Researcher: This site on a cysteine hydrolase from Gryllotalpicola puts opposite charges close together, with exposed aspartates near a run of arginines and small nonpolar patches alongside. An antibody Fv has to accommodate all three.

The target sequence is: MSAPLAAGRIGTVGTVGNAGTVAGTRPYPWPWDGAVDLDALALLVLRAPLRPDDPAPEALAAAREHLGCLEDAADRLGIVRYSVATRSPRHPTPAPDADIVAQGWSGFFGSGLDAVLRRRGVTHLVLAGAWLETGVHSTMRTANDMGYECLLVEDACSALEPELTANSLSSIHMSGGIFGATGLTDAVVAALDAARD

The starting heavy and light chains are: VH: QVQLVQSGAEVKKPGASVKVSCKASGYTFTRYAMHWVRQAPGQGLEWMGETVDTGSYTTYNEKFKGKATMTRDTSTSTAYMELSSLRSEDTAVYYCTIMIRTRSRKDYWGQGTLVTVSS VL: DIVMTQTPLSLSVTPGQPASISCRSSQSLVTSNGIIFLEWYLQKPGQSPKLLIYKASKRASGVPDRFSGSGSGTDFTLKISRVEAEDVGVYYCFQSGVLPFTFGQGTKLEIK

Backbone model:
């Protein structure tokens, strides 16, 4: 049984990419405003503040493997990437050795992140890392307010509370993707490889 | 179409100050850093610094700290560079620019503002 | 500060002939993930500078394919395969990887 491809243009919310977009993004073909451009794109890897009750490393292994694939693709293709450590009053100790240290849950708050992105001509962000429902989400919302076109890579994000993942993604997808889109690692890497001229 | 339009040429006496404006249009002002570059008569280009939308992260070339103050007004899409305590060696053309590249793979420069410092 | 050294500082070329301009940085411009933040600009007489090449080898929009950039580490080259009258001006290399960003001294290209 094959889906009718003519209907796919109307029903392409999160399932079929157009030329130059990431396949299967939700709720719209990402990027909204054109095609993937390796020179205008950055990978942001969010790193959660240290806390005593982090999930066991084994529970996070799949997300970390997918994140590694994104990082490898970025390095291979010359895409700028930054690790971004977040923190908050309740979790004041940022992850060590990050490129950018934010003063809040958003990677932009109290940091130089916007400056480094603007000087590189970055307009589009691929977001991954930890935690999906905190620093990744907060950074995505801030970035959208600042005019960045954002893609959250679902399976390259670690969730602190996995049972809340569906709700977290739903709030991103609402109203046709007011904060951006979400997608999966393999489709992102394929689209990045295809954008290599 | 992207344009950067700078204020007109200025003639100043030593010790005065000058504020050069750079009005941006044709793009979303906050999406790119604004750089300032100077060129003394018959000389090469020098990078002076950059601003981004928040202003919290204005970055100066150390050579121009205390001489130049770079600001921006997002509501009018205008960048400013003020030079203080002017001396004759501050005589130069000053450019505003989105110099590295935009998403369209193109840079944009203002037309330059000649600042002449003479008694 | 990274010093950018261009050679030659002046170049006279017969129309239709190739030209080559060298730029050397005082330290490597290659980042840990292989990106090279090295640009070439042309300032034509009486005009603002314009980007020709970014990331060492990529042509900016509208730049003719007779212009090419190459190099890695500390040594970079701009080549013009056939010089035309409109290519007259001063060429600058520029590094945008390490603050403060720095230009080379410029290379003036003239038609012989």
């Amino acid at each position: 049984m094959s889906a009718p491809l003519a209907a796919g243009r109307i029903g392409t919310v999160g399932t079929v990419g157009n030329a130059g977009t990431v396949a299967g993004t939700r709720p719209y073909p990402w990027p909204w405003d054109g095609a993937v451009d390796l020179d205008a794109l950055a990978l942001l890897v969010l790193r959660a503040p240290l806390r005593p009750d982090d999930p066991a490393p084994e529970a996070l292994a799949a997300a970390r493997e997918h994140l590694g694939c994104l990082e490898d693709a970025a390095d291979r293709l010359g895409i700028v990437r930054y690790s971004v450590a977040t923190r908050s009053p309740r979790h004041p100790t940022p992850a060590p050795d990050a490129d950018i240290v934010a003063q809040g849950w958003s990677g932009f708050f109290g940091s130089g992140l916007d400056a480094v992105l603007r000087r590189r001509g970055v307009t589009h962000l691929v977001l991954a890392g930890a935690w999906l429902e905190t620093g990744v989400h907060s950074t995505m919302r801030t970035a959208n307010d600042m005019g960045y076109e954002c893609l959250l890579v679902e399976d390259a994000c670690s969730a602190l509370e996995p049972e809340l993942t569906a709700n977290s993604l739903s709030s991103i997808h609402m109203s046709g993707g007011i904060f951006g889109a979400t997608g999966l690692t393999d489709a992102v890497v394929a689209a990045l490889d295809a954008a290599r001229d | 179409q992207v344009q950067l339009v700078q204020s007109g040429a200025e003639v100043k006496k030593p010790g005065a100050s000058v504020k050069v404006s750079c009005k941006a249009s044709g793009y979303t002002f906050t999406r790119y850093a604004m750089h300032w570059v100077r060129q003394a008569p018959g000389q090469g280009l020098e990078w002076m610094g950059e601003t981004v939308d928040t202003g919290s992260y204005t970055t100066y070339n150390e050579k121009f700290k205390g001489k130049a103050t770079m600001t921006r007004d997002t509501s009018t899409s205008t960048a400013y560079m003020e030079l203080s305590s002017l001396r004759s060696e501050d005589t130069a053309v000053y450019y505003c620019t989105i110099m590295i590249r935009t998403r369209s793979r193109k840079d944009y420069w203002g037309q330059g503002t000649l600042v002449t410092v003479s008694s | 500060d990274i010093v950018m050294t261009q050679t030659p500082l002046s170049l006279s070329v017969t129309p239709g002939q190739p030209a080559s301009i060298s730029c050397r940085s005082s330290q490597s411009l290659v980042t840990s993930n292989g990106i090279i933040f090295l640009e070439w600009y042309l300032q034509k007489p009486g005009q603002s500078p314009k980007l020709l090449i970014y990331k060492a080898s990529k042509r900016a929009s509208g730049v003719p394919d007779r212009f090419s950039g190459s190099g890695s580490g500390t040594d970079f080259t701009l080549k013009i395969s056939r010089v035309e009258a409109e290519d007259v001006g001063v060429y600058y290399c520029f590094q945008s990887g390490v603050l403060p960003f720095t230009f080379g001294q410029g290379t003036k290209l003239e038609i012989k």

Modeller: Numbering runs sequentially along each chain, with no antibody scheme. All structures here, and every verdict on whether binding rises, falls or holds, come from computation rather than measurement. Each mutant is compared with the template, the best design up to that point.

Researcher: What does light K58H do?

Modeller: Predicted affinity is far lower. Light K58, in CDR-L2, forms a salt bridge with target D39, and histidine is shorter and mostly uncharged. Losing that pairing may be the cause, but the mutant's placement is too uncertain to read contacts from.

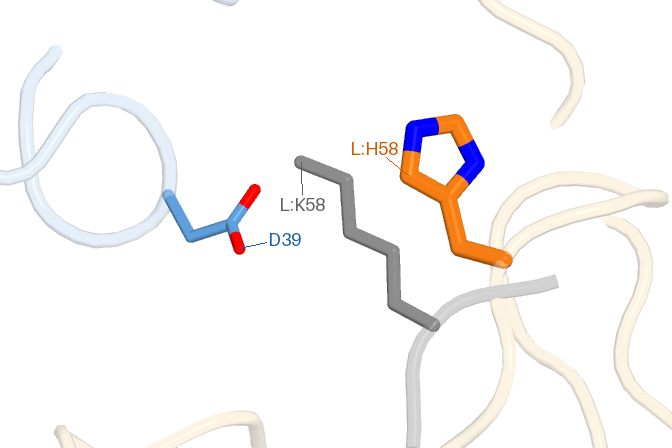
Light K58H is shown near target D39, with the old side chain gray, the new one orange and target residues blue. Each close-up shows one of several predicted models, with close polar atoms joined by dashes; the text goes by what most predictions agree on, which may be fewer bonds.

Researcher: And heavy R31N, in CDR-H1?

Modeller: It is predicted to improve binding, and becomes the template. The arginine's backbone hydrogen bonds to target R118, whereas asparagine only grazes target R118, V122 and T123. Light I35 gains contact with target I79, and heavy Y57 loses a hydrogen bond to the target G110 backbone. These shifts hardly explain the gain, though removing a positive charge near target R118 may ease repulsion.

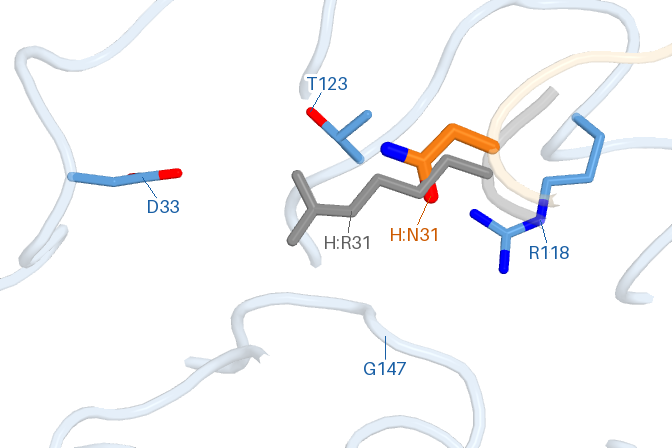
Heavy R31N is shown with target D33, R118, T123 and G147.

Researcher: What about heavy S104P, in CDR-H3?

Modeller: This mutant is predicted to bind more weakly. Neither residue holds a lasting contact with the target, but the neighbours change. Heavy R103 loses a salt bridge to target D33 and a hydrogen bond to target H124, and heavy R101 stops resting against target D39, while heavy T102 picks up target A40. Proline restricts the backbone, so it probably reshapes the loop.

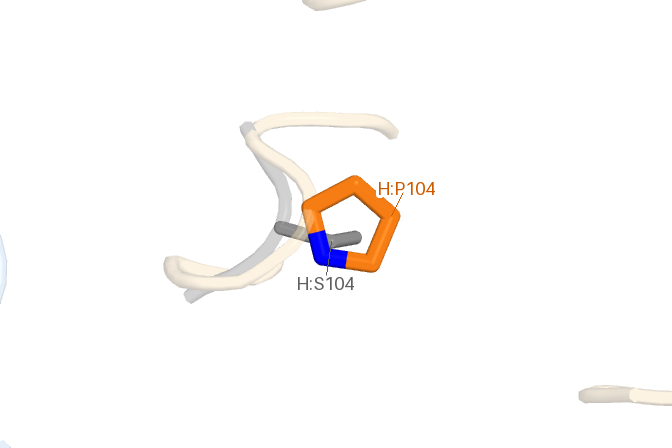
Heavy S104P is shown with no target residue close enough to draw.

Researcher: How does light S96D fare, in CDR-L3?

Modeller: It is predicted to impair binding severely. Aspartate keeps the serine's backbone hydrogen bond to target R120 and even adds a salt bridge to it. Heavy T102 gains target G121, but heavy R101 loses its packing with target D39, and heavy R103 its hydrogen bond to the target A35 backbone. Stripping water from the new charge may cost more than the salt bridge repays.

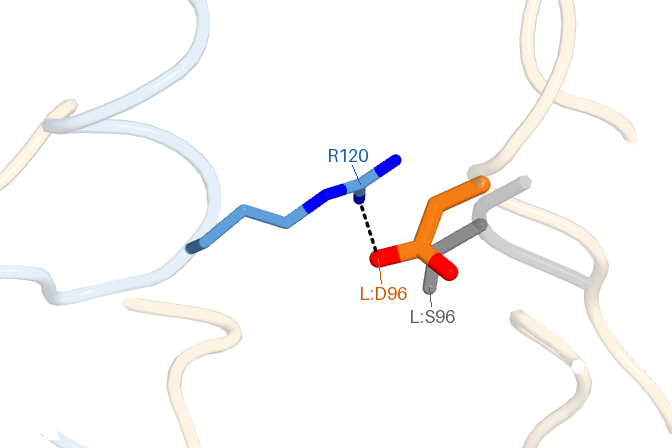
Light S96D is shown with target R120.

Researcher: What does light K58H do now that the template carries heavy R31N?

Modeller: Predicted affinity is lower again, though less drastically. The salt bridge to target D39 disappears and histidine finds no stable partner, which supports a need for positive charge here.

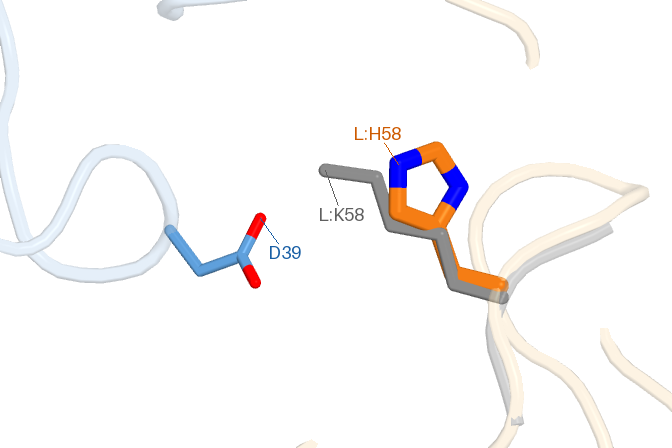
Light K58H is shown with target D39.

Researcher: And light S96R?

Modeller: The mutant is predicted to bind much more weakly, and has no reliable bound arrangement. Serine's backbone bond places this position right by target R120, where a long, positive side chain could be both crowded and repelled. Since aspartate also fares badly, charge sign alone cannot be the explanation.

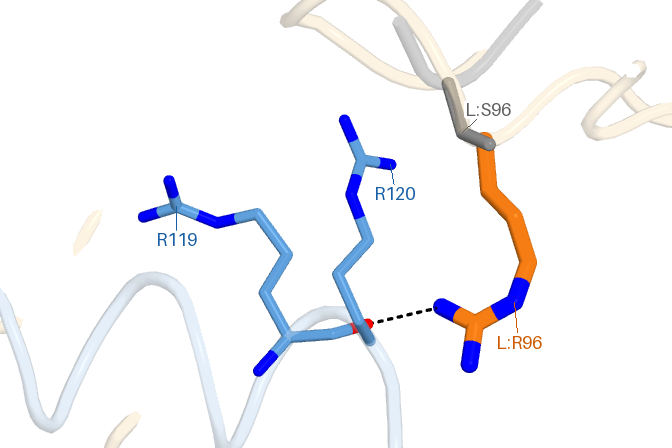
Light S96R is shown with target R119 and R120.

Researcher: What happens with heavy R101A, in CDR-H3?

Modeller: Predicted affinity is about the same, so the template stays. In the template, this arginine forms salt bridges with target D37 and D39, and also touches D39 and bonds to its backbone. Alanine keeps none of that, and heavy R103 loses its hydrogen bonds to target A35 and H124. However, heavy T102 now lies against target D39 and A40 and hydrogen bonds to the target G121 backbone, which may compensate.

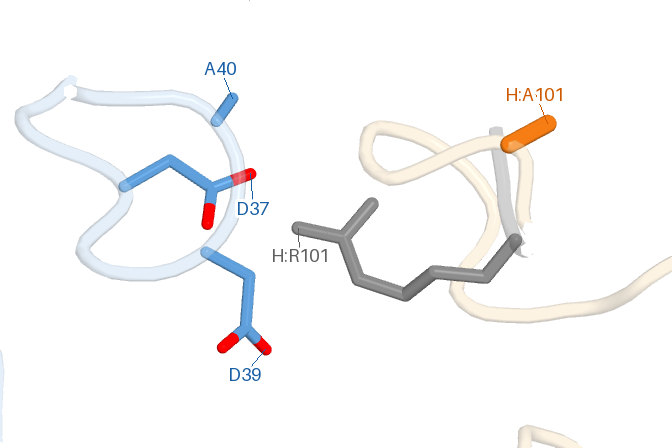
Heavy R101A is shown with target D37, D39 and A40.

Researcher: How about light F37Y, in CDR-L1?

Modeller: It is predicted to impair binding. Phenylalanine sits against target V80 and R120, while tyrosine keeps only R120, and light I35 loses target I79 too. The added hydroxyl seems to fit poorly against this nonpolar patch.

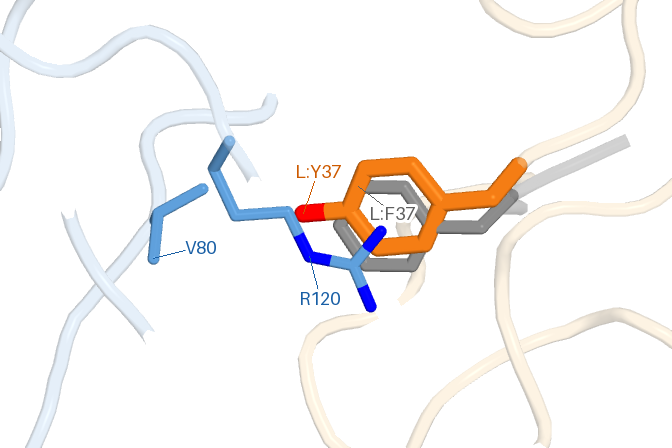
Light F37Y is shown with target V80 and R120.

Researcher: And heavy R101Y?

Modeller: This mutant is predicted to bind more tightly, and takes over as the template, keeping heavy R31N. Tyrosine gives up the arginine's contacts with target D37 and D39 and makes no persistent ones of its own. Heavy T102 gains and heavy R103 loses the same contacts as with alanine, so contacts do not explain tyrosine's advantage. Its ring might help support the loop.

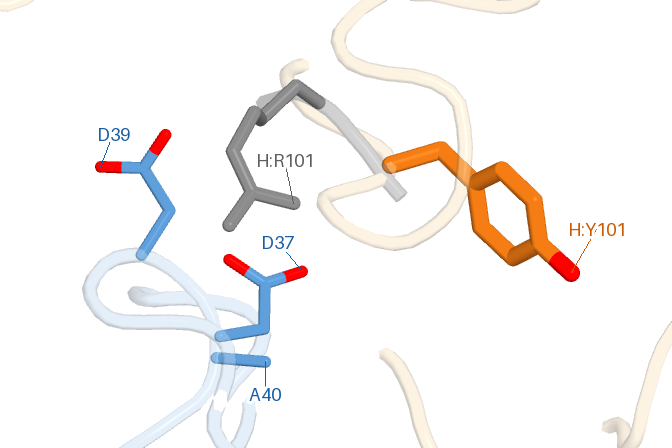
Heavy R101Y is shown with target D37, D39 and A40.

Researcher: What does light K58R give?

Modeller: Predicted binding is essentially unchanged, and the template keeps lysine. Arginine preserves the salt bridge to target D39. Taken with histidine, this suggests that either long, positive side chain serves.

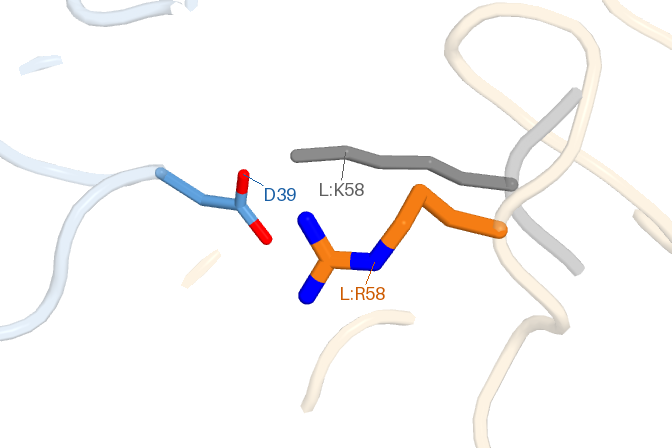
Light K58R is shown with target D39.

Researcher: And heavy Y32D, in CDR-H1?

Modeller: Predicted affinity is much lower. The tyrosine lies against target G121, whereas aspartate only brushes target R118. Heavy A33 also loses target R118, and heavy T102 loses target D39. Glycine leaves backbone exposed for a ring to cover, and a small charged group is probably a poor substitute.

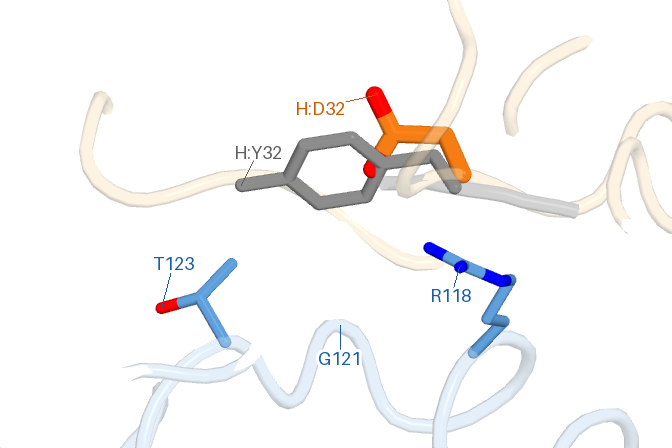
Heavy Y32D is shown with target R118, G121 and T123.

Researcher: What about light F37M?

Modeller: It is predicted to impair binding heavily, and the complex cannot be modelled with confidence. Methionine is nonpolar, but flexible and without the flat face that phenylalanine offers target V80 and R120. Together with tyrosine, it suggests that shape and polarity both matter here.

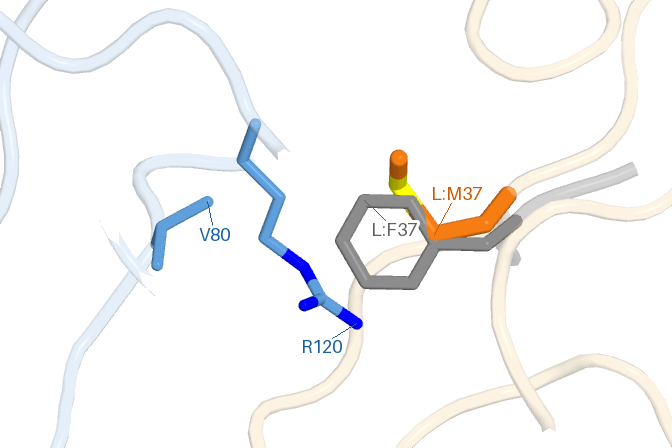
Light F37M is shown with target V80 and R120.

Researcher: How does light S96E turn out?

Modeller: The mutant is predicted to bind far more weakly. Its placement is too uncertain to say whether serine's backbone bond to target R120 survives. Aspartate, arginine and glutamate are all larger than serine and all charged, so either crowding or charge burial could be responsible.

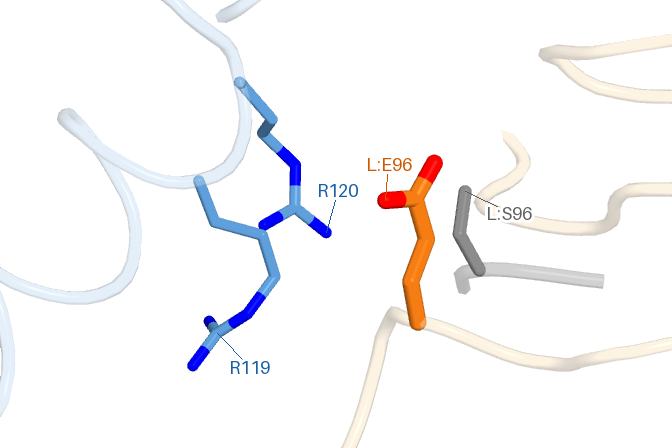
Light S96E is shown with target R119 and R120.

Researcher: And light Y54V, in the framework?

Modeller: Predicted affinity is sharply lower. Tyrosine both hydrogen bonds to target D39 and rests against it, while valine does neither. Heavy T102 also loses target D39, and heavy R105 its salt bridge to target D37. New contacts from heavy Y57 to target A115 and light N33 to target D75 do not make up for this. The tyrosine seems to help organize the interface around the aspartates.

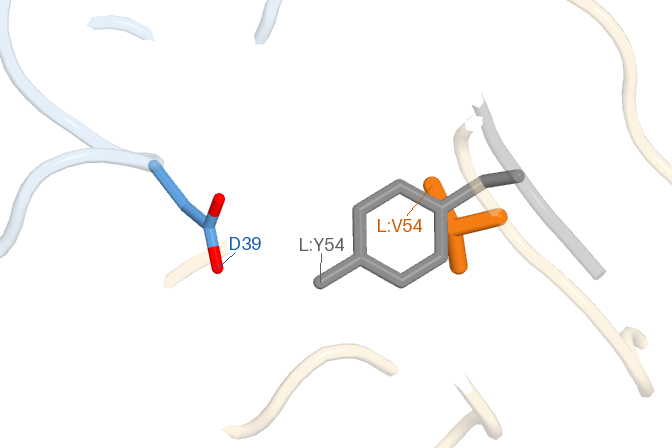
Light Y54V is shown with target D39.

Researcher: What does light I35Q do, in CDR-L1?

Modeller: It is predicted to impair binding. Isoleucine covers target G78, I79 and V80. Glutamine keeps G78 and V80 and adds a hydrogen bond to the G78 backbone, but loses I79. The polar bond apparently does not repay the lost nonpolar fit.

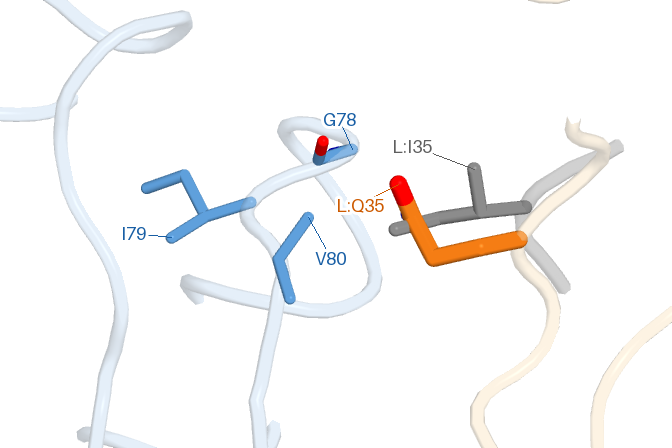
Light I35Q is shown with target G78, I79 and V80.

Researcher: Which design comes out best overall?

Modeller: It is heavy R31N + heavy R101Y, predicted to bind far more tightly than the start, with a confidently modelled interface.

Its sequences are: VH: QVQLVQSGAEVKKPGASVKVSCKASGYTFTNYAMHWVRQAPGQGLEWMGETVDTGSYTTYNEKFKGKATMTRDTSTSTAYMELSSLRSEDTAVYYCTIMIYTRSRKDYWGQGTLVTVSS VL: DIVMTQTPLSLSVTPGQPASISCRSSQSLVTSNGIIFLEWYLQKPGQSPKLLIYKASKRASGVPDRFSGSGSGTDFTLKISRVEAEDVGVYYCFQSGVLPFTFGQGTKLEIK

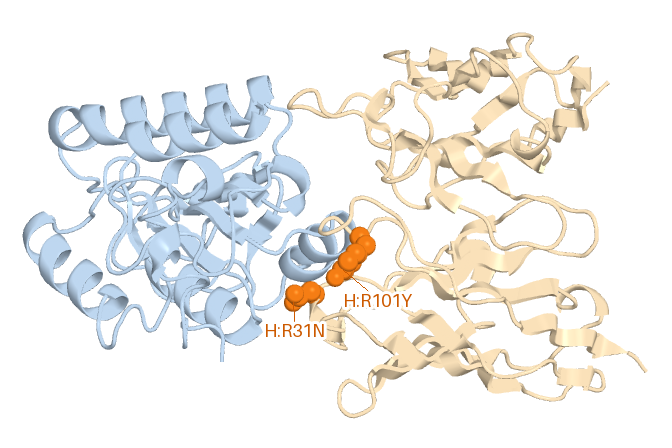
The whole final complex is shown with the target pale blue, the binder pale orange and the side chains that differ from the start as orange spheres.

Researcher: So what does this target want from a binder?

Modeller: Around target D39, the predictions favor tyrosine at light 54 and lysine or arginine at light 58. Light K55 and heavy R105 add salt bridges there, and heavy T102 links target D39, A40 and G121. They favor nonpolar light I35 and F37 over the target patch from G78 to V80, the heavy Y32 ring on target G121, and small, neutral light S96 by target R120.

Heavy T30, A33, E50, V52 and Y57 and light F101 hold the target stretch from G110 to R119, though no mutation tests them directly. At heavy 31 and 101, the predictions prefer asparagine and tyrosine to arginine, although neither grips the target. They disfavor proline at heavy 104, charge at light 96, polar groups on the nonpolar patch, and removing the rings at heavy 32, light 37 or light 54, even where a swap promises a new salt bridge or hydrogen bond.